# A nanobody against a KTSC domain

The site on this KTSC domain-containing protein from Pontibacter posed a mixed chemical problem. Aromatic and aliphatic side chains lay among charged ones on a set of strands flanked by helices, so a binder had to cover nonpolar surface without stranding charges away from water. All structures and effects on binding described here were computed, and none was tested by experiment.

Target sequence: MNLNQFNRQPLEQRTDLILRHGTYLAVRYRSQYVIRLYHFNSFFAEVWFEPRRDRFVLARSLCNHTGLHPYLDQVNISDILQQ

Starting nanobody: EVQLLESGGGLVQPGGSLRLSCAASGFIFSYFPMSWVRQAPGKGPEWVSGIDPKGSATYYADSVQGRFTISRDNSKNTLYLQMNSLRAEDTAVYYCARHLFLFPPLPGFGRLHLSRGQGTLVTVSS

Structure prediction before any mutation:
Amino acid sequence: MNLNQFNRQPLEQRTDLILRHGTYLAVRYRSQYVIRLYHFNSFFAEVWFEPRRDRFVLARSLCNHTGLHPYLDQVNISDILQQ
Amino acid sequence: EVQLLESGGGLVQPGGSLRLSCAASGFIFSYFPMSWVRQAPGKGPEWVSGIDPKGSATYYADSVQGRFTISRDNSKNTLYLQMNSLRAEDTAVYYCARHLFLFPPLPGFGRLHLSRGQGTLVTVSS
């Protein structure tokens, strides 16, 4: 599944694909959200979870490496780049 | 509604073994990391062990490393803790907990657990 095919899926399908098949890399927090970073297929993706409401609210691909900046202190970039 | 039901606690002699189980329902079990947390009488909660959503990575507090084994069966929505070589200081109420991030958690980031069950009492005594 390429990036465009992924982005066309509904939220529940994108969330399921990442959580079942992605490689979990890192976590961050923003306001009321817990945000998990994954590597899935050939791209990085985030899943946003709202603990208070017990729901996933966003599943998005990161189009470039700028989206990785919040995670750099948690992620071993050399391991990722050797792929 | 998230439900976590622990079982398998009881009275055991030092050096003995117990296997705890946690039945999960009301959420997609395979989406979440899980942990065991314990609370001894008069003390605060202590994280014991954690496991990633797929069961491929496991983590332990230093106090239980080498004696306890965490596992999960995602087809049965069940979390396990095999406790061997039990000591008096292992006496506590043991809770199954749902987590949000990979283990071990970094200090100052989020809660140790999102939800927990009612607990199962483990007493290690002669």
């Amino acid at each position: 599944m390429n990036l465009n095919q992924f982005n066309r899926q509904p939220l529940e399908q994108r969330t399921d694909l990442i959580l079942r098949h992605g490689t979990y890399l890192a976590v961050r927090y923003r306001s009321q959200y817990v945000i998990r970073l994954y590597h899935f297929n050939s791209f990085f993706a985030e899943v946003w979870f709202e603990p208070r409401r017990d729901r996933f609210v966003l599943a998005r691909s990161l189009c470039n490496h700028t989206g990785l900046h919040p995670y750099l202190d948690q992620v071993n970039i050399s391991d990722i780049l050797q792929q | 509604e998230v439900q976590l039901l622990e079982s398998g606690g009881g009275l055991v002699q030092p050096g003995g073994s117990l296997r705890l189980s946690c039945a999960a329902s009301g959420f997609i079990f395979s989406y979440f990391p899980m942990s065991w947390v314990r609370q001894a009488p008069g003390k605060g909660p202590e994280w014991v062990s954690g496991i990633d959503p797929k069961g491929s990575a496991t983590y332990y507090a230093d106090s239980v490393q080498g004696r306890f084994t965490i596992s999960r069966d995602n087809s049965k929505n069940t979390l396990y803790l095999q406790m061997n070589s039990l000591r008096a200081e292992d006496t506590a109420v043991y809770y199954c907990a749902r987590h949000l991030f990979l283990f071990p958690p970094l200090p100052g980031f989020g809660r140790l657990h999102l939800s927990r069950g009612q607990g199962t009492l483990v007493t290690v005594s002669s």

Residues are numbered sequentially along each chain, not by an antibody scheme. Each mutant was made from the running best and compared with it.

## 1. Pro33Tyr

Pro33, in the binder's CDR1 loop, only grazed target Arg36. Tyrosine was predicted to destabilize the complex greatly. The mutant could not be placed reliably, perhaps because the ring lacked room or the loop depended on proline's rigidity.

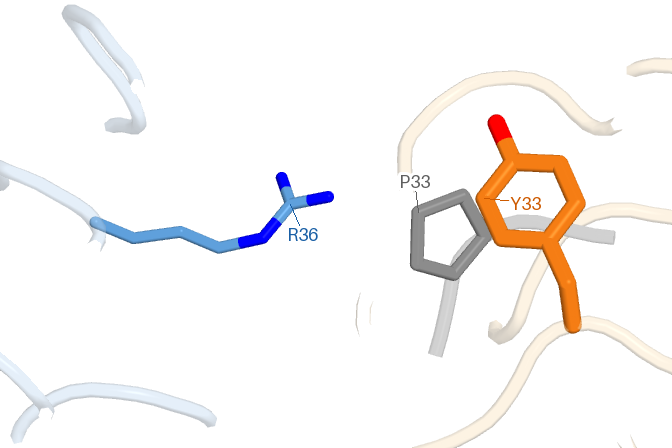
Pro33Tyr beside target Arg36, with the old side chain gray, the new one orange and the target residue blue. Throughout, dashed lines are the polar contacts of just the one model drawn; the description keeps to bonds found in a majority of the models.

## 2. Leu100Phe + Phe101Asp

In CDR3, Leu100 lay against target Val34, Phe49 and Pro51 and made a backbone hydrogen bond to Arg36, while Phe101 covered target Val27 and Tyr29. The pair was predicted to improve binding and became the running best.

Phe100 kept the backbone bond and met target Val34, Arg36, Phe49 and Phe56. Asp101 touched target Tyr29 and hydrogen-bonded to it. Either fuller aromatic packing or the new polar bond may have supplied the gain.

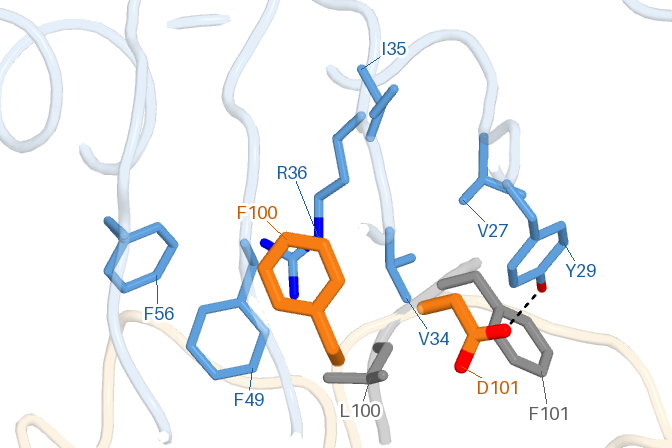
Leu100Phe + Phe101Asp with target Val27, Tyr29, Val34, Arg36, Phe49 and Phe56.

## 3. Phe100Glu

Glutamate replaced the ring lodged among target Val34, Arg36, Phe49 and Phe56. This mutant ranked far worse, and its binding geometry was uncertain. The nearby arginine probably could not repay the cost of stripping water from a carboxylate in such nonpolar surroundings.

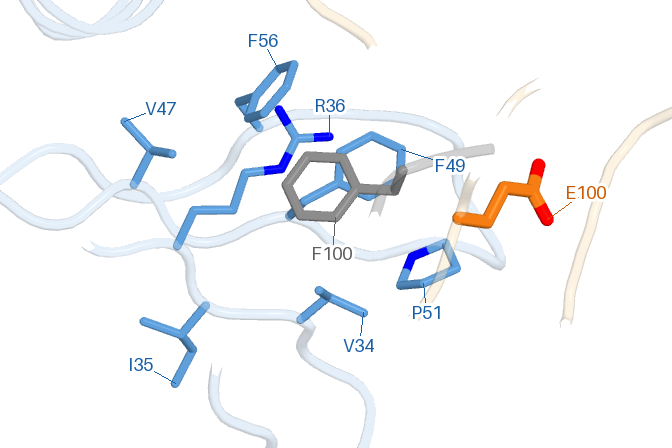
Phe100Glu with target Val34, Arg36, Phe49 and Phe56.

## 4. Phe32Ile

Phe32 of CDR1 rested on target Phe49 and Phe56. Isoleucine was predicted to impair binding severely. No dependable arrangement emerged, which suggested that a shorter, branched side chain could not stand in for a flat ring, although both were hydrophobic.

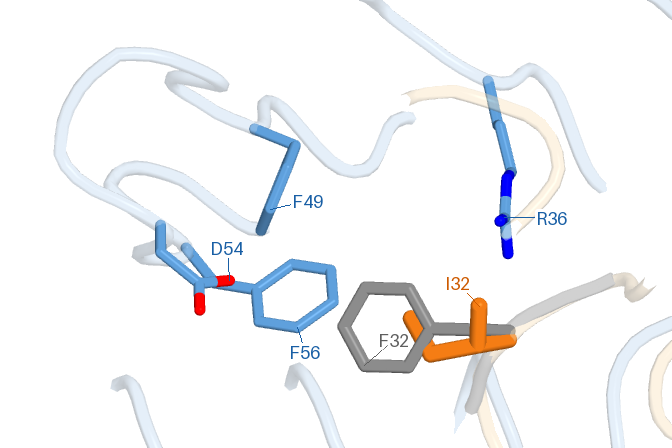
Phe32Ile laid onto the earlier pose, with target Arg36, Phe49, Asp54 and Phe56.

## 5. Leu102Ala

Leu102 of CDR3 leaned on target Tyr24. Shortening it to alanine was predicted to stabilize the complex, and the edit was carried forward.

Ala102 touched target Val27 instead, and binder Phe100 now also reached target Leu19 and Val47. Binder Asp101 gained a backbone hydrogen bond to target Arg36, while binder Tyr31 lost one. The smaller side chain may have let the loop settle more closely.

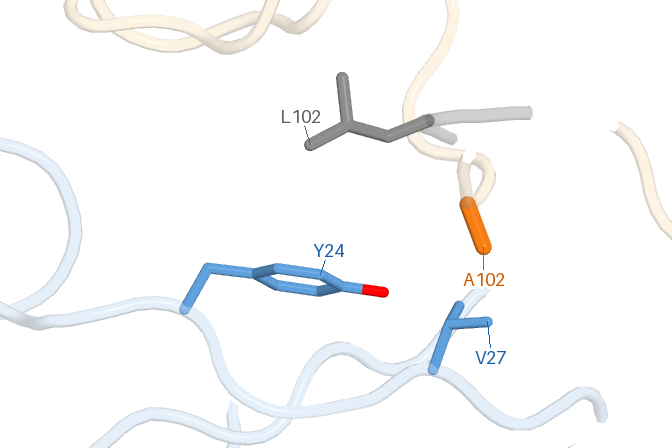
Leu102Ala with target Tyr24 and Val27.

## 6. Tyr31Asn

Tyr31 of CDR1 hydrogen-bonded to target Asp16 and lay against Asp16, Leu19, Arg20 and Phe56. Asparagine was predicted to be very harmful. Its contacts could not be assigned, but it probably lacked both the reach and the broad face of tyrosine.

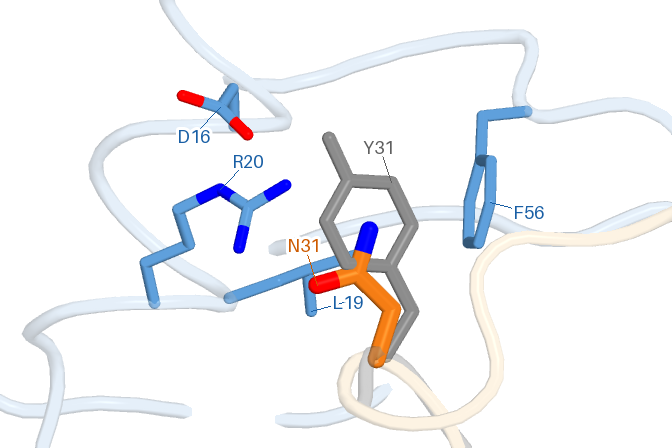
Tyr31Asn laid onto the earlier pose, with target Asp16, Leu19, Arg20 and Phe56.

## 7. Tyr31Gln + Leu112Ile

The tyrosine bonded to target Asp16 was changed together with CDR3 Leu112, which touched target Tyr29 and Val34. The mutant ranked far worse and had no well-defined placement. A second amide faring badly at position 31 was consistent with a need for the ring, although Leu112Ile may have contributed.

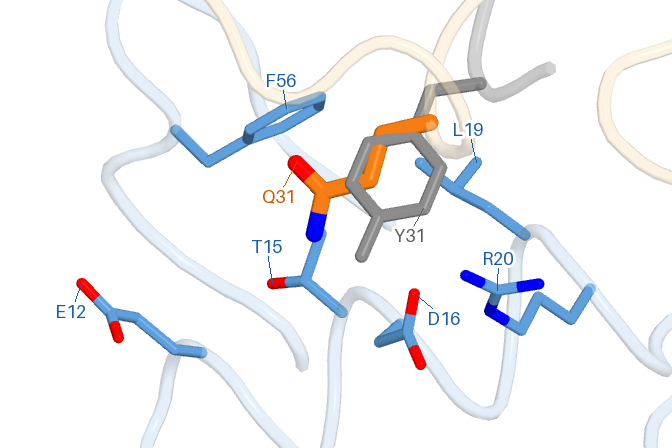
Tyr31Gln with target Asp16, Leu19, Arg20 and Phe56.

## 8. Pro107Ala + Gly108Met

Neither Pro107 nor Gly108, both in CDR3, made lasting contact with the target. Together the edits were predicted to be helpful, and both entered the running best.

The new residues also stayed off the target, and binder Asp101 lost its hydrogen bond to target Tyr29. The contacts did not explain the gain, though replacing proline and glycine could have altered the loop's preferred shape.

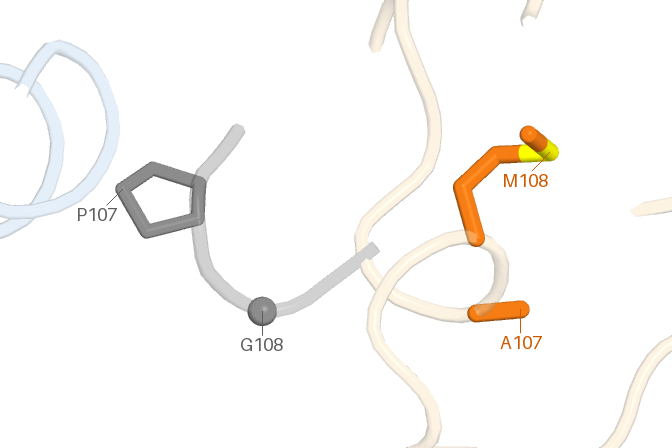
Pro107Ala + Gly108Met, with the old binder laid onto the new pose and no target residue close enough to draw.

## 9. Phe100Ala + Phe103Asp

Phe100 by now contacted target Leu19, Val34, Arg36, Val47, Phe49 and Phe56, whereas Phe103, also in CDR3, had no steady partner on the target. The pair was predicted to destabilize the complex greatly. No trustworthy pose was found. Loss of the packing at position 100 was a plausible cause, but this mutant could not separate the edits.

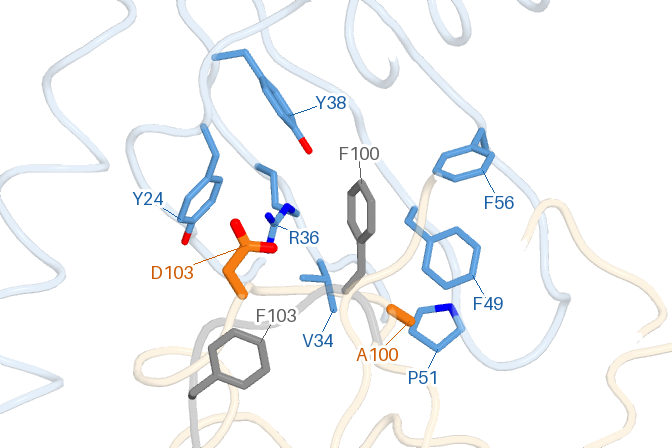
Phe100Ala + Phe103Asp laid onto the earlier pose, with target Tyr24, Val34, Arg36, Phe49 and Phe56.

## 10. Phe100Ala

Here only Phe100 was cut back from its nonpolar patch on the target. The mutant ranked far worse, with no reliable placement. Removing this ring was therefore enough for a large predicted loss, presumably because a methyl group left the patch unfilled.

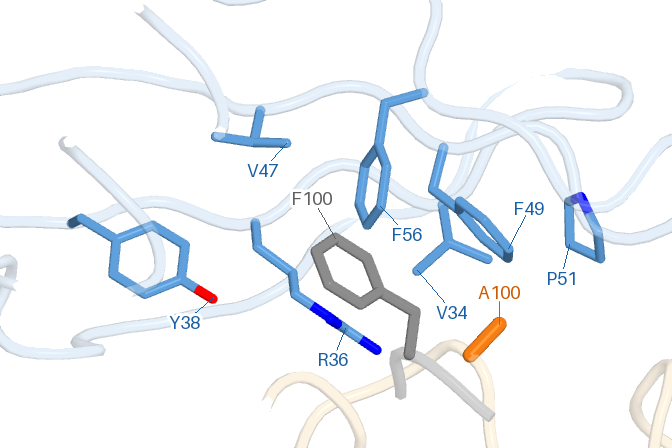
Phe100Ala with target Val34, Arg36, Val47, Phe49 and Phe56.

## 11. Phe100Ala + Leu106Glu

The same truncation was joined by an edit to CDR3 Leu106, which rested on target Tyr29. The combination was predicted to be very harmful.

The binder shifted, leaving Ala100 merely brushing target Val34, Arg36, Phe49 and Pro51, and Glu106 without a steady partner. A backbone bond to target Arg36 passed from binder Asp101 back to Tyr31, and binder His113 left target Arg52. The missing ring could have accounted for much of the damage.

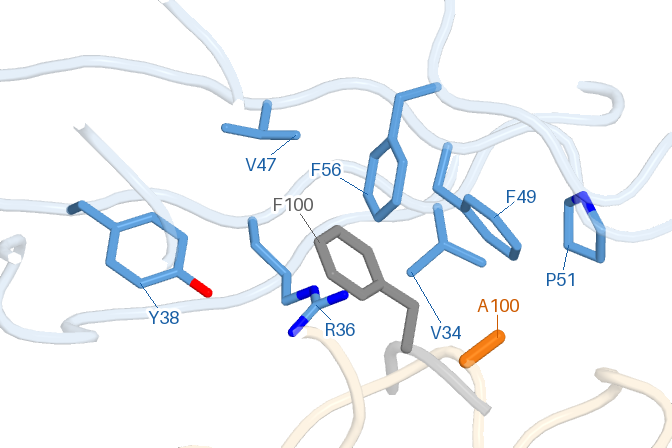
The Phe100Ala edit with target Val34, Arg36, Phe49 and Pro51.

## 12. Arg98Asn

Arg98, at the base of CDR3, formed a salt bridge with target Asp54. Asparagine was predicted to impair binding severely, and the modeled complex was ill-defined. A short, neutral amide probably could replace neither the charge nor the reach of arginine.

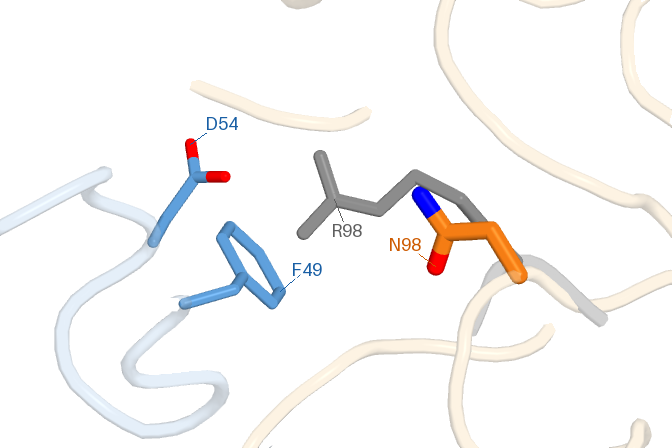
Arg98Asn laid onto the earlier pose, with target Phe49 and Asp54.

## 13. Phe32Tyr + His113Ser

Phe32 sat against target Phe49 and Phe56, and CDR3 His113 against target Arg52. This mutant ranked far worse.

Tyr32 kept the aromatic contacts, but Ser113 found no steady partner. Binder Phe100 also lost target Val47, and binder Leu112 lost target Tyr29. The added hydroxyl, the missing imidazole or both may have disturbed the fit.

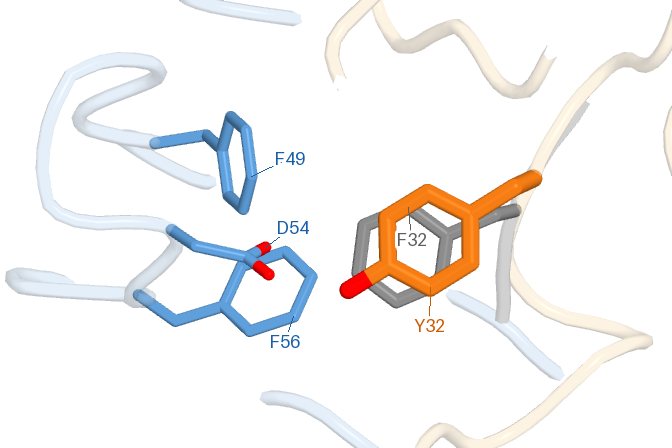
Phe32Tyr with target Phe49, Asp54 and Phe56.

## 14. His113Tyr

The histidine touching target Arg52 was exchanged for a larger ring. The edit was predicted to destabilize the complex.

Tyr113 did not hold that contact. Binder Leu114 reached target Phe49 and Pro51, and binder Asp101 regained its bond to target Tyr29. However, binder Leu112 left that tyrosine, and binder Phe100 lost target Val47 and its backbone bond to Arg36. The losses apparently outweighed the gains.

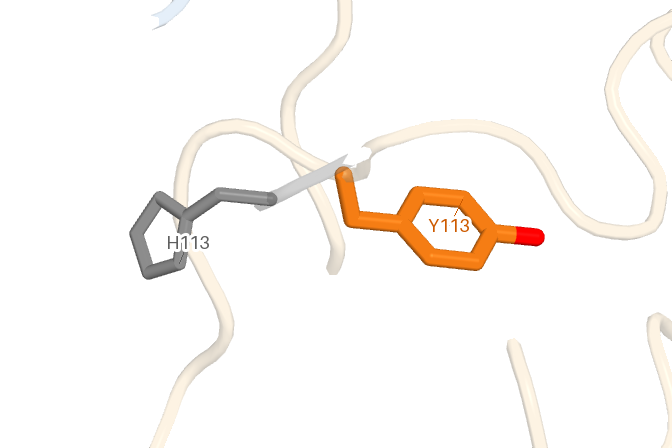
His113Tyr, with the old binder laid onto the new pose and no target residue close enough to draw.

## 15. Phe103Asp

Phe103, which had no persistent target contact, was now changed alone. Aspartate was predicted to be very harmful.

Asp103 nevertheless touched target Tyr24 and formed a salt bridge with Arg36. Other contacts rearranged: binder Ser30 replaced Lys54 as a hydrogen-bond partner of target Arg20, binder Arg111 replaced Leu106 on target Tyr29, and binder Phe100 lost target Val47. The charge pair may have pulled the loop out of position, or the phenylalanine may have supported it from within.

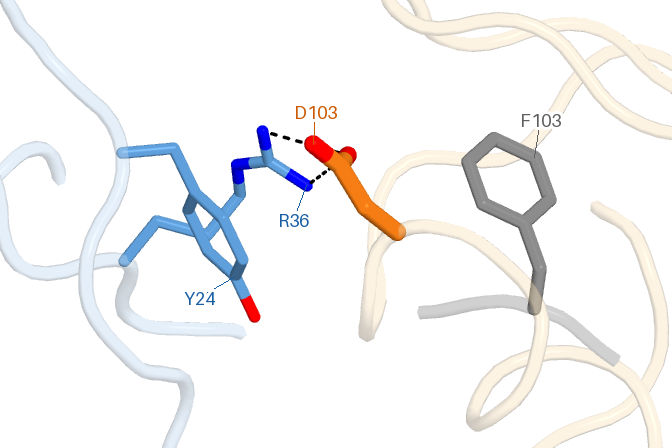
Phe103Asp with target Tyr24 and Arg36, the old binder laid onto the new pose.

## 16. Leu106Glu

Leu106 lay against the ring of target Tyr29. With glutamate there, the mutant ranked worse.

Glu106 made no lasting contact, binder Leu112 also left target Tyr29, and binder Phe100 lost its backbone bond to target Arg36. The carboxylate probably preferred water to the aromatic face.

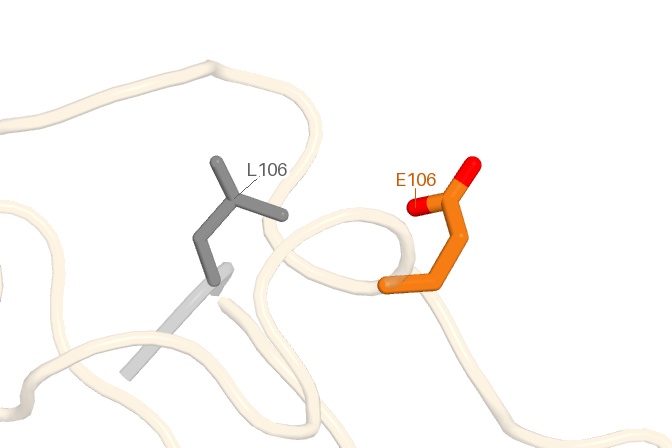
Leu106Glu, with the old binder laid onto the new pose and no target residue close enough to draw.

## The best design and the target's preferences

The overall best, mutant 8, carried Leu100Phe + Phe101Asp + Leu102Ala + Pro107Ala + Gly108Met. It ranked far better than the start, and its interface was predicted with confidence.

Final sequence: EVQLLESGGGLVQPGGSLRLSCAASGFIFSYFPMSWVRQAPGKGPEWVSGIDPKGSATYYADSVQGRFTISRDNSKNTLYLQMNSLRAEDTAVYYCARHFDAFPPLAMFGRLHLSRGQGTLVTVSS

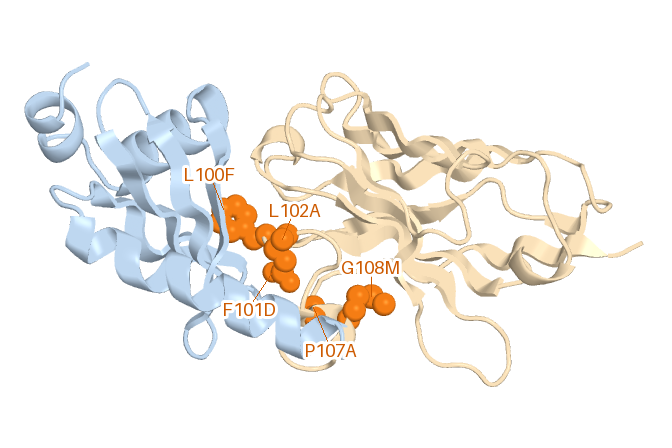
The final complex, with the target pale blue, the binder pale orange and the side chains that differ from the start as orange spheres.

The predictions favored an aromatic core on the binder: Tyr31 at target Asp16 and Leu19, Phe32 on target Phe49 and Phe56, and Phe100 across the adjoining nonpolar patch. Around it they favored Arg98 opposite target Asp54, Leu106 on target Tyr29, His113 against target Arg52, and a small residue at position 102. Binder Asp101, Ala107 and Met108 were supported only as parts of paired edits.

The predictions argued against replacing the core rings with smaller or charged side chains, removing the positive charge at 98, placing tyrosine at 33 or 113, and introducing carboxylates at 103 or 106, even where a new salt bridge could form.